# Mutating a minibinder against an Aeromonas antibiotic biosynthesis monooxygenase

The target is antibiotic biosynthesis monooxygenase from Aeromonas.

Target sequence: MSTVIVIARLVAQPGQGESLHRALQPLMEATRAEPGCLAYDLHQERDNPDAWMLFERWESDAALAAHNQAPHLAHFATTFGATLVERDVRYYHPLSR

Starting minibinder: SEEEKLAELQLEKAREKLRKVAENGDEEIANAKYNRVKEMVKAGASDQEVGKFLALALFFYKEKREARKAAQ

A model of the two together, with the target as the first chain:
């Protein structure tokens, strides 16, 4: 089993949390349709409405690499994503099944 | 209930559209897309929303298959 877990914390500029939420919708829609995307789930931080977290599961490193080349990710990264105050992406191996 | 029957119909339609993916040996992909449809249906997604998702997923899948064939 070579699935990859990704946790991405994204922080918008103060007051821009709902704008980030909206900008993420087309990215999430397209990403969830990618062949190797097993999960792509958005969460809002409880005490910071501008902070968001994506929980991702990818079938393989190759699937994640394909996602990193996808036009829908590039579009987000060069538009709204370029305005983020914080972007922290971490990669994990699943240990329980 | 009527809602449960409608949900079952939506899921059967998704399984039919994903049948070719599974038949091609890409069962993990088919299962992942089916599971996403289950989440959408549970959240109250319309037939149009589910159909749009499946069309996009099948489009991306076709691109992946064409790339694999070109690499052979």
């Amino acid at each position: 089993m070579s699935t990859v877990i990704v946790i991405a914390r994204l922080v918008a500029q103060p007051g821009q949390g709902e704008s980030l939420h909206r900008a993420l919708q087309p990215l999430m829609e397209a990403t969830r349709a990618e062949p190797g995307c097993l999960a792509y789930d958005l969460h809002q931080e409880r005490d910071n409405p501008d902070a968001w977290m994506l929980f991702e599961r990818w079938e393989s490193d190759a699937a994640l690499a394909a996602h990193n080349q996808a036009p829908h990710l590039a579009h987000f990264a060069t538009t709204f994503g370029a305005t983020l105050v914080e972007r922290d992406v971490r990669y994990y191996h699943p240990l329980s099944r | 209930s009527e809602e449960e029957k409608l949900a079952e119909l939506q899921l059967e339609k998704a399984r039919e559209k994903l049948r070719k993916v599974a038949e091609n040996g890409d069962e993990e992909i088919a299962n992942a897309k089916y599971n996403r449809v289950k989440e959408m249906v549970k959240a109250g997604a319309s037939d149009q929303e589910v159909g749009k998702f499946l069309a996009l997923a099948l489009f991306f899948y076709k691109e992946k298959r064409e790339a694999r064939k070109a690499a052979q």

Every structure and outcome here comes from prediction, and no affinity has been measured.

## Step 1: F53->L

The mutation F53->L ranks far worse than the starting design, our first incumbent. From the binder's third helix, F53 rests against R32 and A33 on a target helix. With leucine there, no reliable complex is predicted. Leucine is still hydrophobic, so the likely loss is the reach and flat face of the aromatic ring.

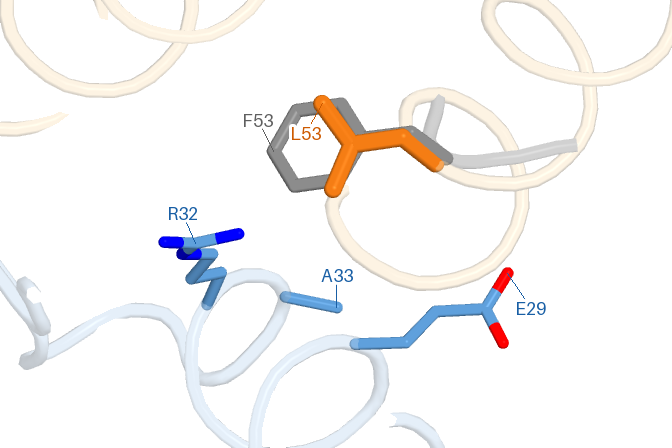
F53->L near target E29, R32 and A33, with the old side chain in gray, the new one in orange and target residues in blue. Only one of the repeated predictions is pictured each time, with dashes for its possible hydrogen bonds; the text counts only contacts that most of the models share.

## Step 2: Y61->F

Y61->F, also on the third helix, is computed to be strongly unfavorable. The tyrosine only grazes P35 in a target loop, yet removing its hydroxyl leaves the binder without a dependable placement. So faint a contact does not explain so large an effect.

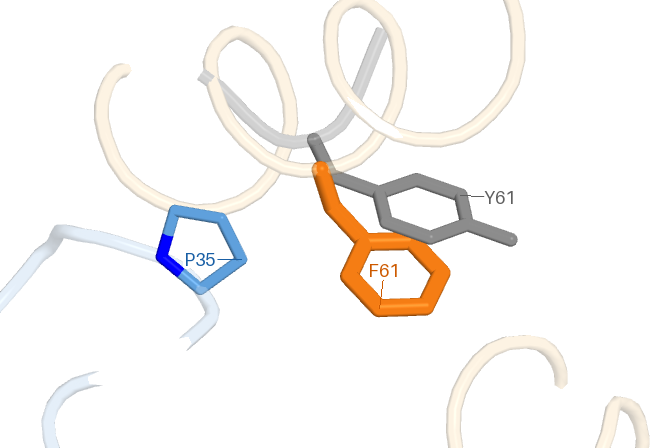
Y61->F beside target P35.

## Step 3: E28->H and F60->Y

Together, E28->H and F60->Y rank better, and both enter the incumbent. On the binder's second helix, E28 sits near the target's E59, negative charge against negative charge. Histidine replaces that pairing with a hydrogen bond.

On the third helix, F60 lies across target A30, A33, E34, P35 and H72, while tyrosine keeps only A33, E34 and P35. Relief of repulsion is a plausible source of the gain, but the mutations arrive together and neither can claim the credit.

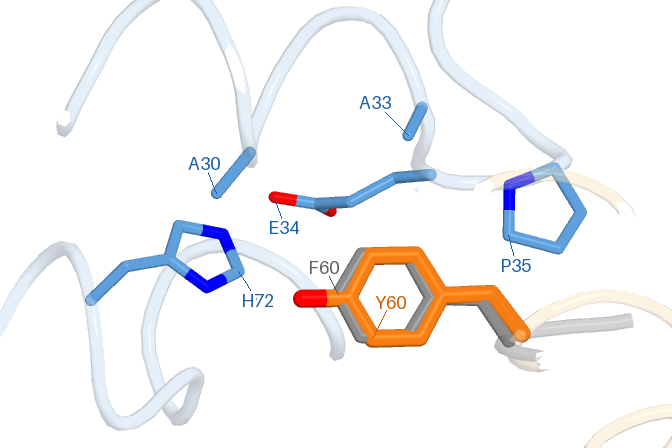
F60->Y with target A30, A33, E34, P35 and H72.

## Step 4: Y60->W

Y60->W is expected to hurt, so tyrosine stays. Tryptophan holds on to target A33 and P35 but gives up E34. Elsewhere, binder H28 gains packing against target E59, but binder K52 loses a salt bridge to target E29 and binder L56 comes away from target A30. The larger ring may be nudging the third helix out of position.

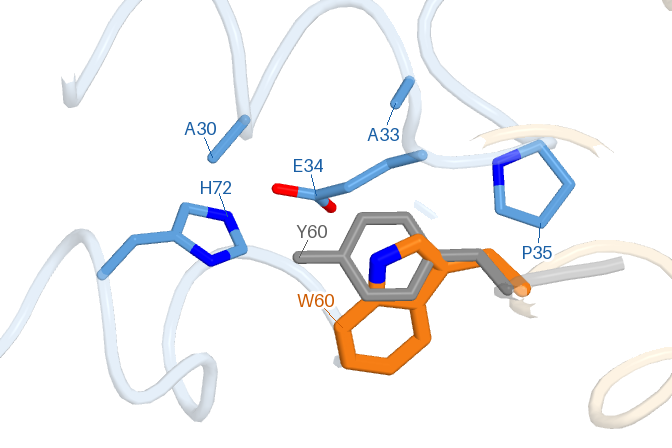
Y60->W with target A30, A33, E34, P35 and H72.

## Step 5: L56->K and Y61->E

With L56->K and Y61->E, the design is expected to be a much weaker binder. L56 covers the target's A30 and A33, Y61 brushes its P35, and the double mutant has no convincing docked arrangement. Alanine methyl groups offer a lysine nothing to offset its charge, but position 61 has already proved sensitive, so either mutation could be responsible.

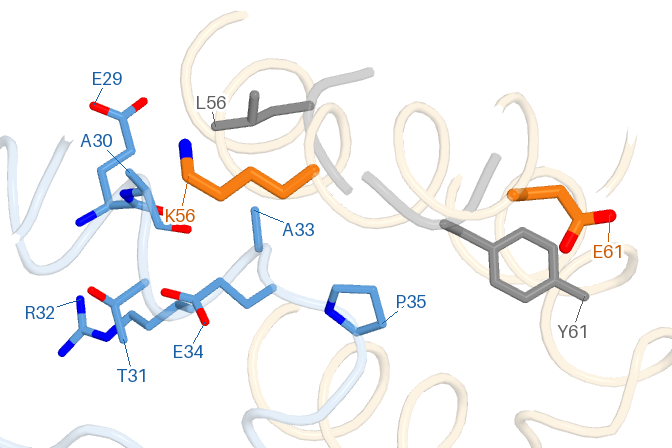
L56->K and Y61->E laid onto the earlier design's pose, with target E29 through P35.

## Step 6: H28->K

H28->K is predicted to be tolerated, ranking about level with the incumbent, which keeps its histidine. The hydrogen bond to target E59 gives way to simple packing, and no salt bridge appears despite the opposite charges. This suggests that the particular hydrogen bond is dispensable, and that a polar, non-acidic neighbor may be enough for E59.

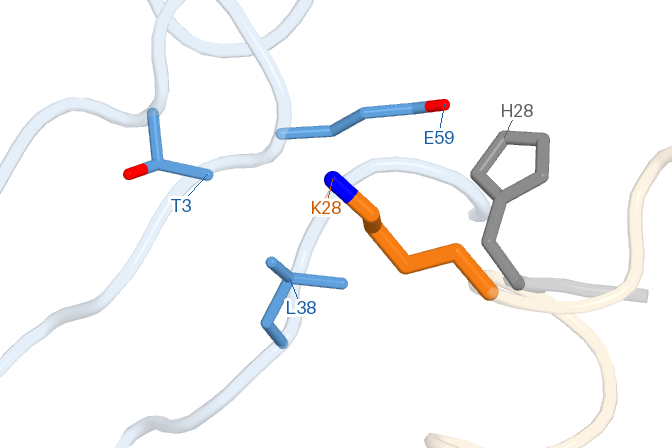
H28->K with target T3, L38 and E59.

## Step 7: Y61->R

Swapping Y61->R ranks far worse. The light touch on target P35 is replaced by uncertainty over where the whole binder sits. Phenylalanine keeps the ring and arginine offers hydrogen bonds, yet neither stands in for tyrosine. Y61 may help support the binder's own structure, though its target contacts cannot tell us.

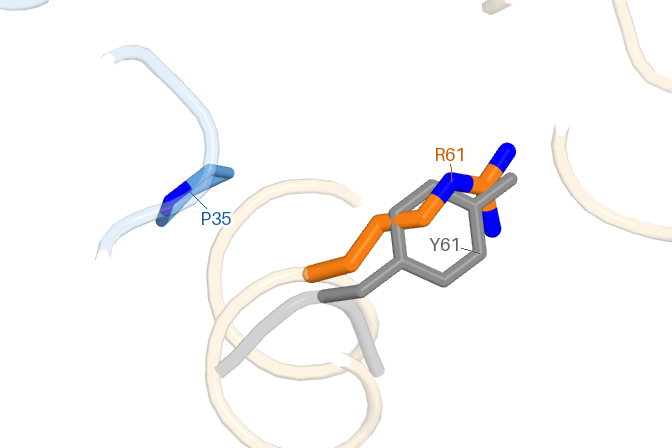
Y61->R beside target P35.

## Step 8: R36->K and K64->A

The pair R36->K and K64->A is predicted to be severely damaging, with no trustworthy complex. In the incumbent, second-helix R36 packs against the target's R32 despite their shared charge. Third-helix K64 leans on target P35 and forms a salt bridge with target E59.

Alanine cannot make that bridge, and lysine lacks the flat guanidinium group that lets arginines stack. Either loss could matter, and this step cannot separate them.

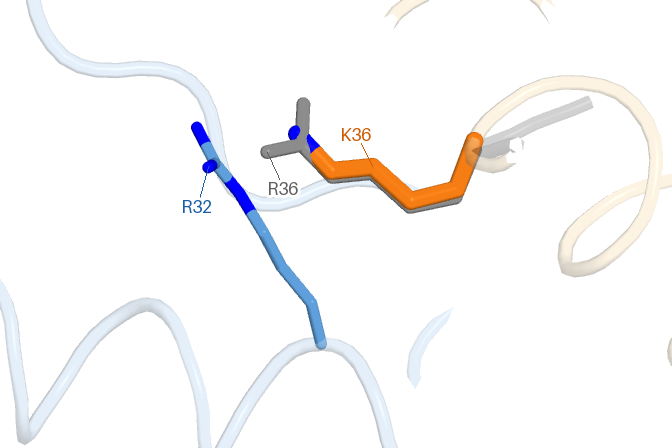
R36->K next to target R32.

## Step 9: K33->R

K33->R is expected to hurt badly. From the second helix, K33 donates hydrogen bonds to the backbone of target R32, E34 and C37, where a helix runs into a loop, and it packs against target A33 and P35. Arginine preserves the charge, but the predicted complex becomes unreliable. Lysine's compact ammonium tip probably fits among these carbonyls in a way that a broad guanidinium cannot.

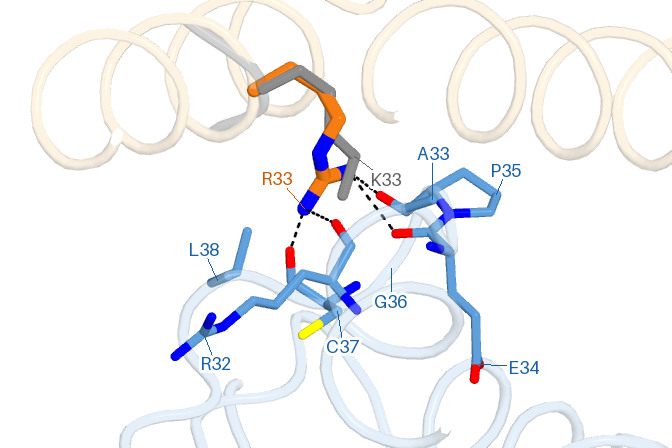
K33->R with the target stretch from R32 to L38.

## Step 10: E39->W and Y60->F

Combining E39->W with Y60->F ranks worse than the incumbent. Second-helix E39 lies near D41 on a target strand, another acid, and tryptophan removes that pairing without finding a lasting contact of its own. F60 keeps target A33, E34 and P35 and adds H72. Both changes look harmless or useful at the interface, so the contacts neither explain the decline nor assign it to one mutation.

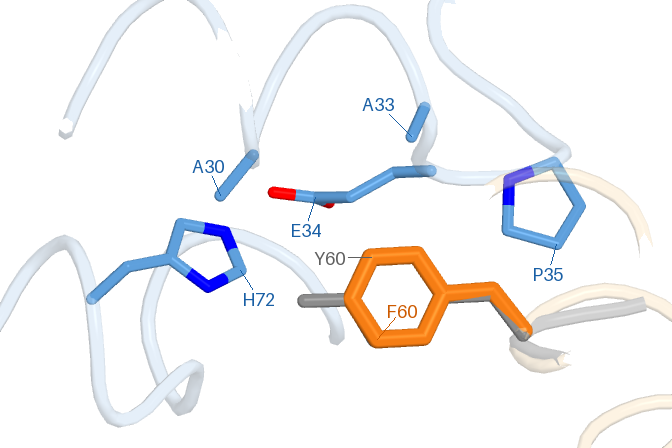
Y60->F with target A30, A33, E34, P35 and H72.

## Step 11: A32->F and Y60->F

A32->F alongside Y60->F is computed to be highly unfavorable. The binder's small A32, on the second helix, sits against L38 on a target strand, while Y60 covers target A33, E34 and P35. The variant has no well-defined position on the target. Since F60 docks in both the starting design and step 10, crowding by F32 is the likelier cause, although that mutation is never tested alone.

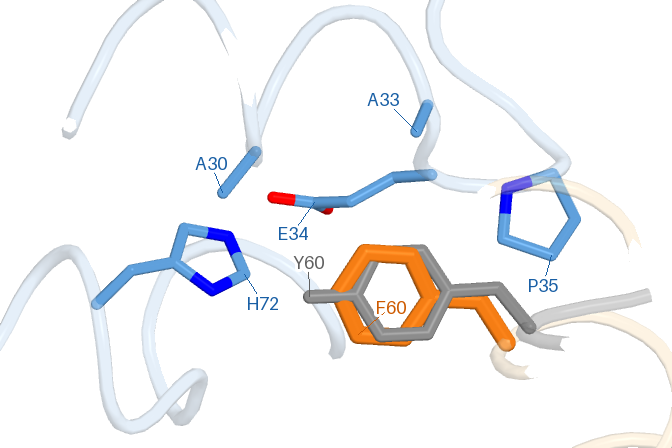
Y60->F among target A30, A33, E34, P35 and H72.

## Step 12: E39->N

On its own, E39->N ranks far worse. Asparagine removes the apparent repulsion with target D41, yet no credible complex results. The contacts do not account for this, and loss of charge cannot be the whole story, because the design with neutral W39 still docks. A like-charge pair is evidently no guarantee of an easy gain.

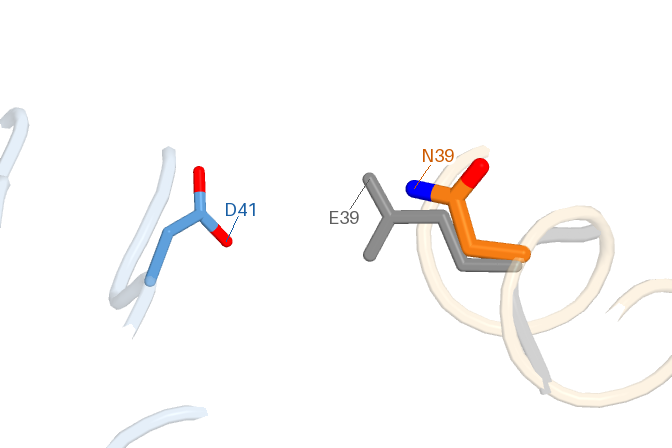
E39->N laid onto the earlier design's pose, near target D41.

## Step 13: K33->Y

K33->Y is predicted to be very damaging, and the binder's placement becomes uncertain. Tyrosine's hydroxyl can donate a hydrogen bond, but it is uncharged and mounted on a rigid ring. It seems poorly suited to replace lysine's grip on the backbone of target R32, E34 and C37.

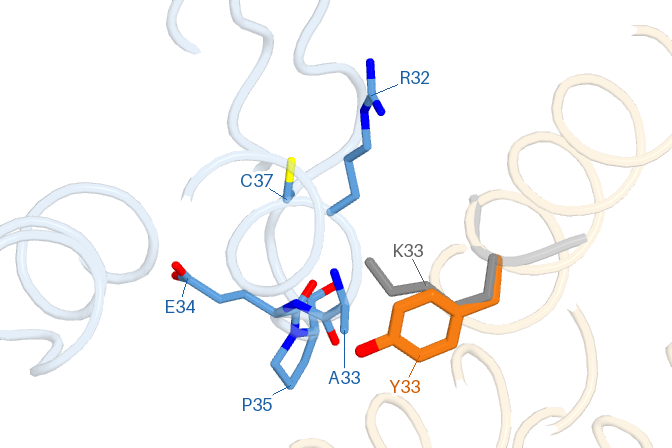
K33->Y laid onto the earlier design's pose, with target R32, A33, E34, P35 and C37.

## Step 14: K33->I

A much weaker binder is expected from K33->I, which again yields no dependable complex. Isoleucine might imitate lysine's packing on target A33 and P35, but its side chain offers nothing to the backbone carbonyls. Taken with arginine and tyrosine, this suggests that the site needs lysine's combination of reach, charge and a small tip.

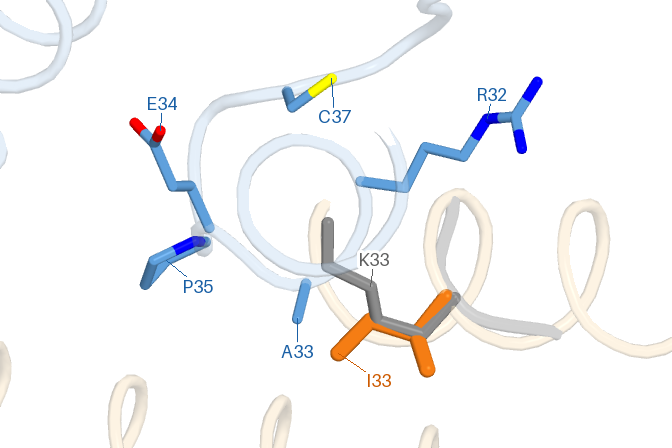
K33->I laid onto the earlier design's pose, with target R32, A33, E34, P35 and C37.

## Step 15: H28->A and I29->L

Making H28->A and I29->L together ranks far worse, with no clear docking prediction. Alanine cannot reproduce the hydrogen bond from H28 to target E59. Next door, I29 packs on target P35, and leucine branches at a different carbon, which could spoil that fit. Step 6 suggests the hydrogen bond is expendable, but lysine still touches E59, so it does not clear alanine of blame.

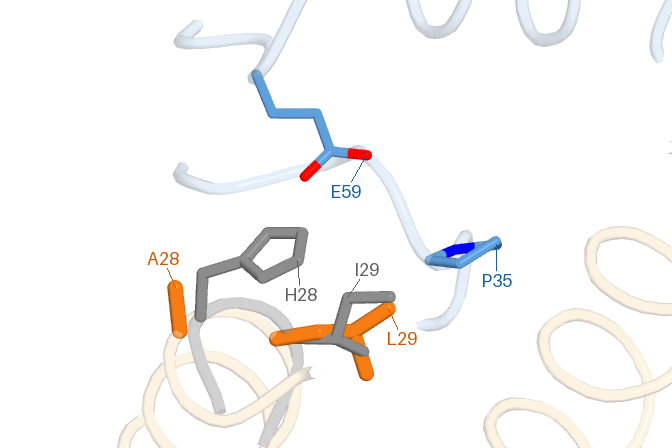
I29->L and H28->A with target P35 and E59.

## Step 16: K64->R

K64->R is predicted to be advantageous and joins the incumbent. Arginine keeps both of lysine's roles, packing on target P35 and forming a salt bridge with target E59. Binder H28 now packs against E59 as well. The guanidinium that fails at position 33 meets a side-chain carboxylate here, a natural partner, and may draw this edge of the interface a little closer.

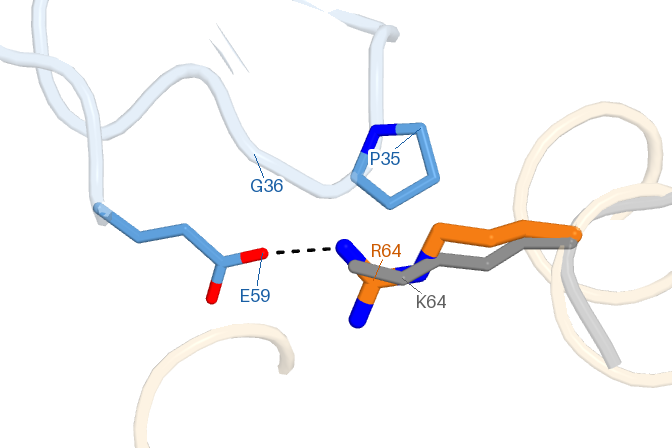
K64->R with target P35, G36 and E59.

## Step 17: F59->K

The binder mutation F59->K ranks better and is carried forward. Neither phenylalanine nor lysine at this third-helix position makes a persistent target contact, but the neighboring Y60 now reaches target H72. The benefit is presumably indirect, perhaps a small adjustment of the helix or a more suitable polar surface.

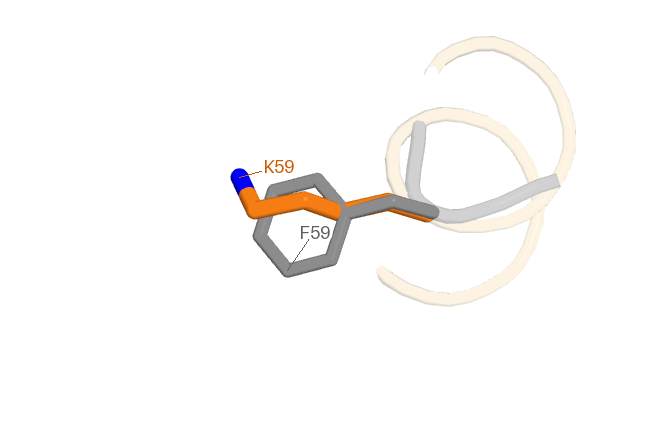
F59->K, with no target residue close enough to be drawn.

## Step 18: Y60->P

Y60->P is computed to be strongly unfavorable, leaving no reliable complex. Tyrosine spans target A33, E34, P35 and H72, a surface that proline is too small to cover. Proline also lacks the backbone NH that a helix relies on, so it probably distorts the third helix as well.

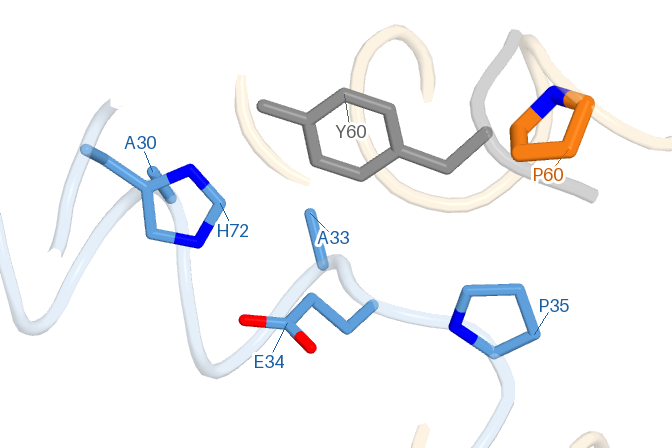
Y60->P laid onto the earlier design's pose, with target A30, A33, E34, P35 and H72.

## What the target wants from a binder

The best design is the incumbent from step 17, carrying E28->H, F59->K, F60->Y and K64->R. It ranks far better than the start and has a confidently predicted interface.

Final sequence: SEEEKLAELQLEKAREKLRKVAENGDEHIANAKYNRVKEMVKAGASDQEVGKFLALALKYYKERREARKAAQ

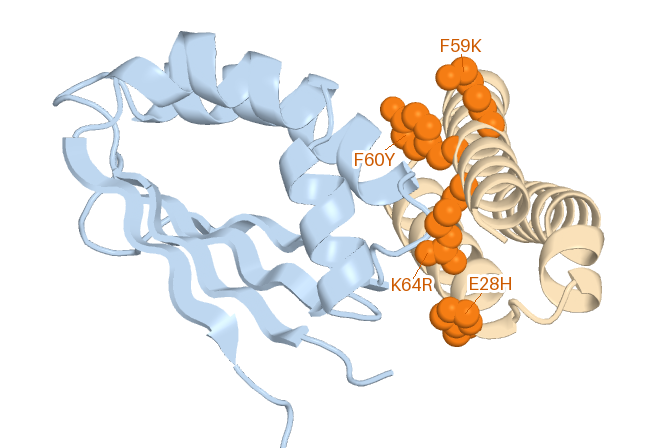
The final complex, with the target in pale blue, the binder in pale orange and side chains that differ from the start as orange spheres.

The predictions favor a binder that wraps the target's helix-to-loop turn, from A30 to C37. Binder position 33 wants lysine, hydrogen bonded to the target backbone. Around it, binder F53, L56 and A57 cover target A33, while binder I29 and Y60 pack on target P35. Position 53 prefers phenylalanine to leucine, and position 60 prefers tyrosine to tryptophan or proline. Small A32 against target L38 and R36 against target R32 are worth retaining, though the evidence for these, as for I29 and L56, comes only from paired mutations.

Near the target's E59, the predictions favor arginine at binder position 64 and accept histidine or lysine at 28. Away from direct contact, lysine outranks phenylalanine at binder position 59.

They argue against replacing K33, adding bulk at 32 or 60, or placing charge over the target's alanines, with the cases for 32 and 56 less certain. They also favor leaving binder Y61 and E39 alone, even though their contacts give little hint of why they matter.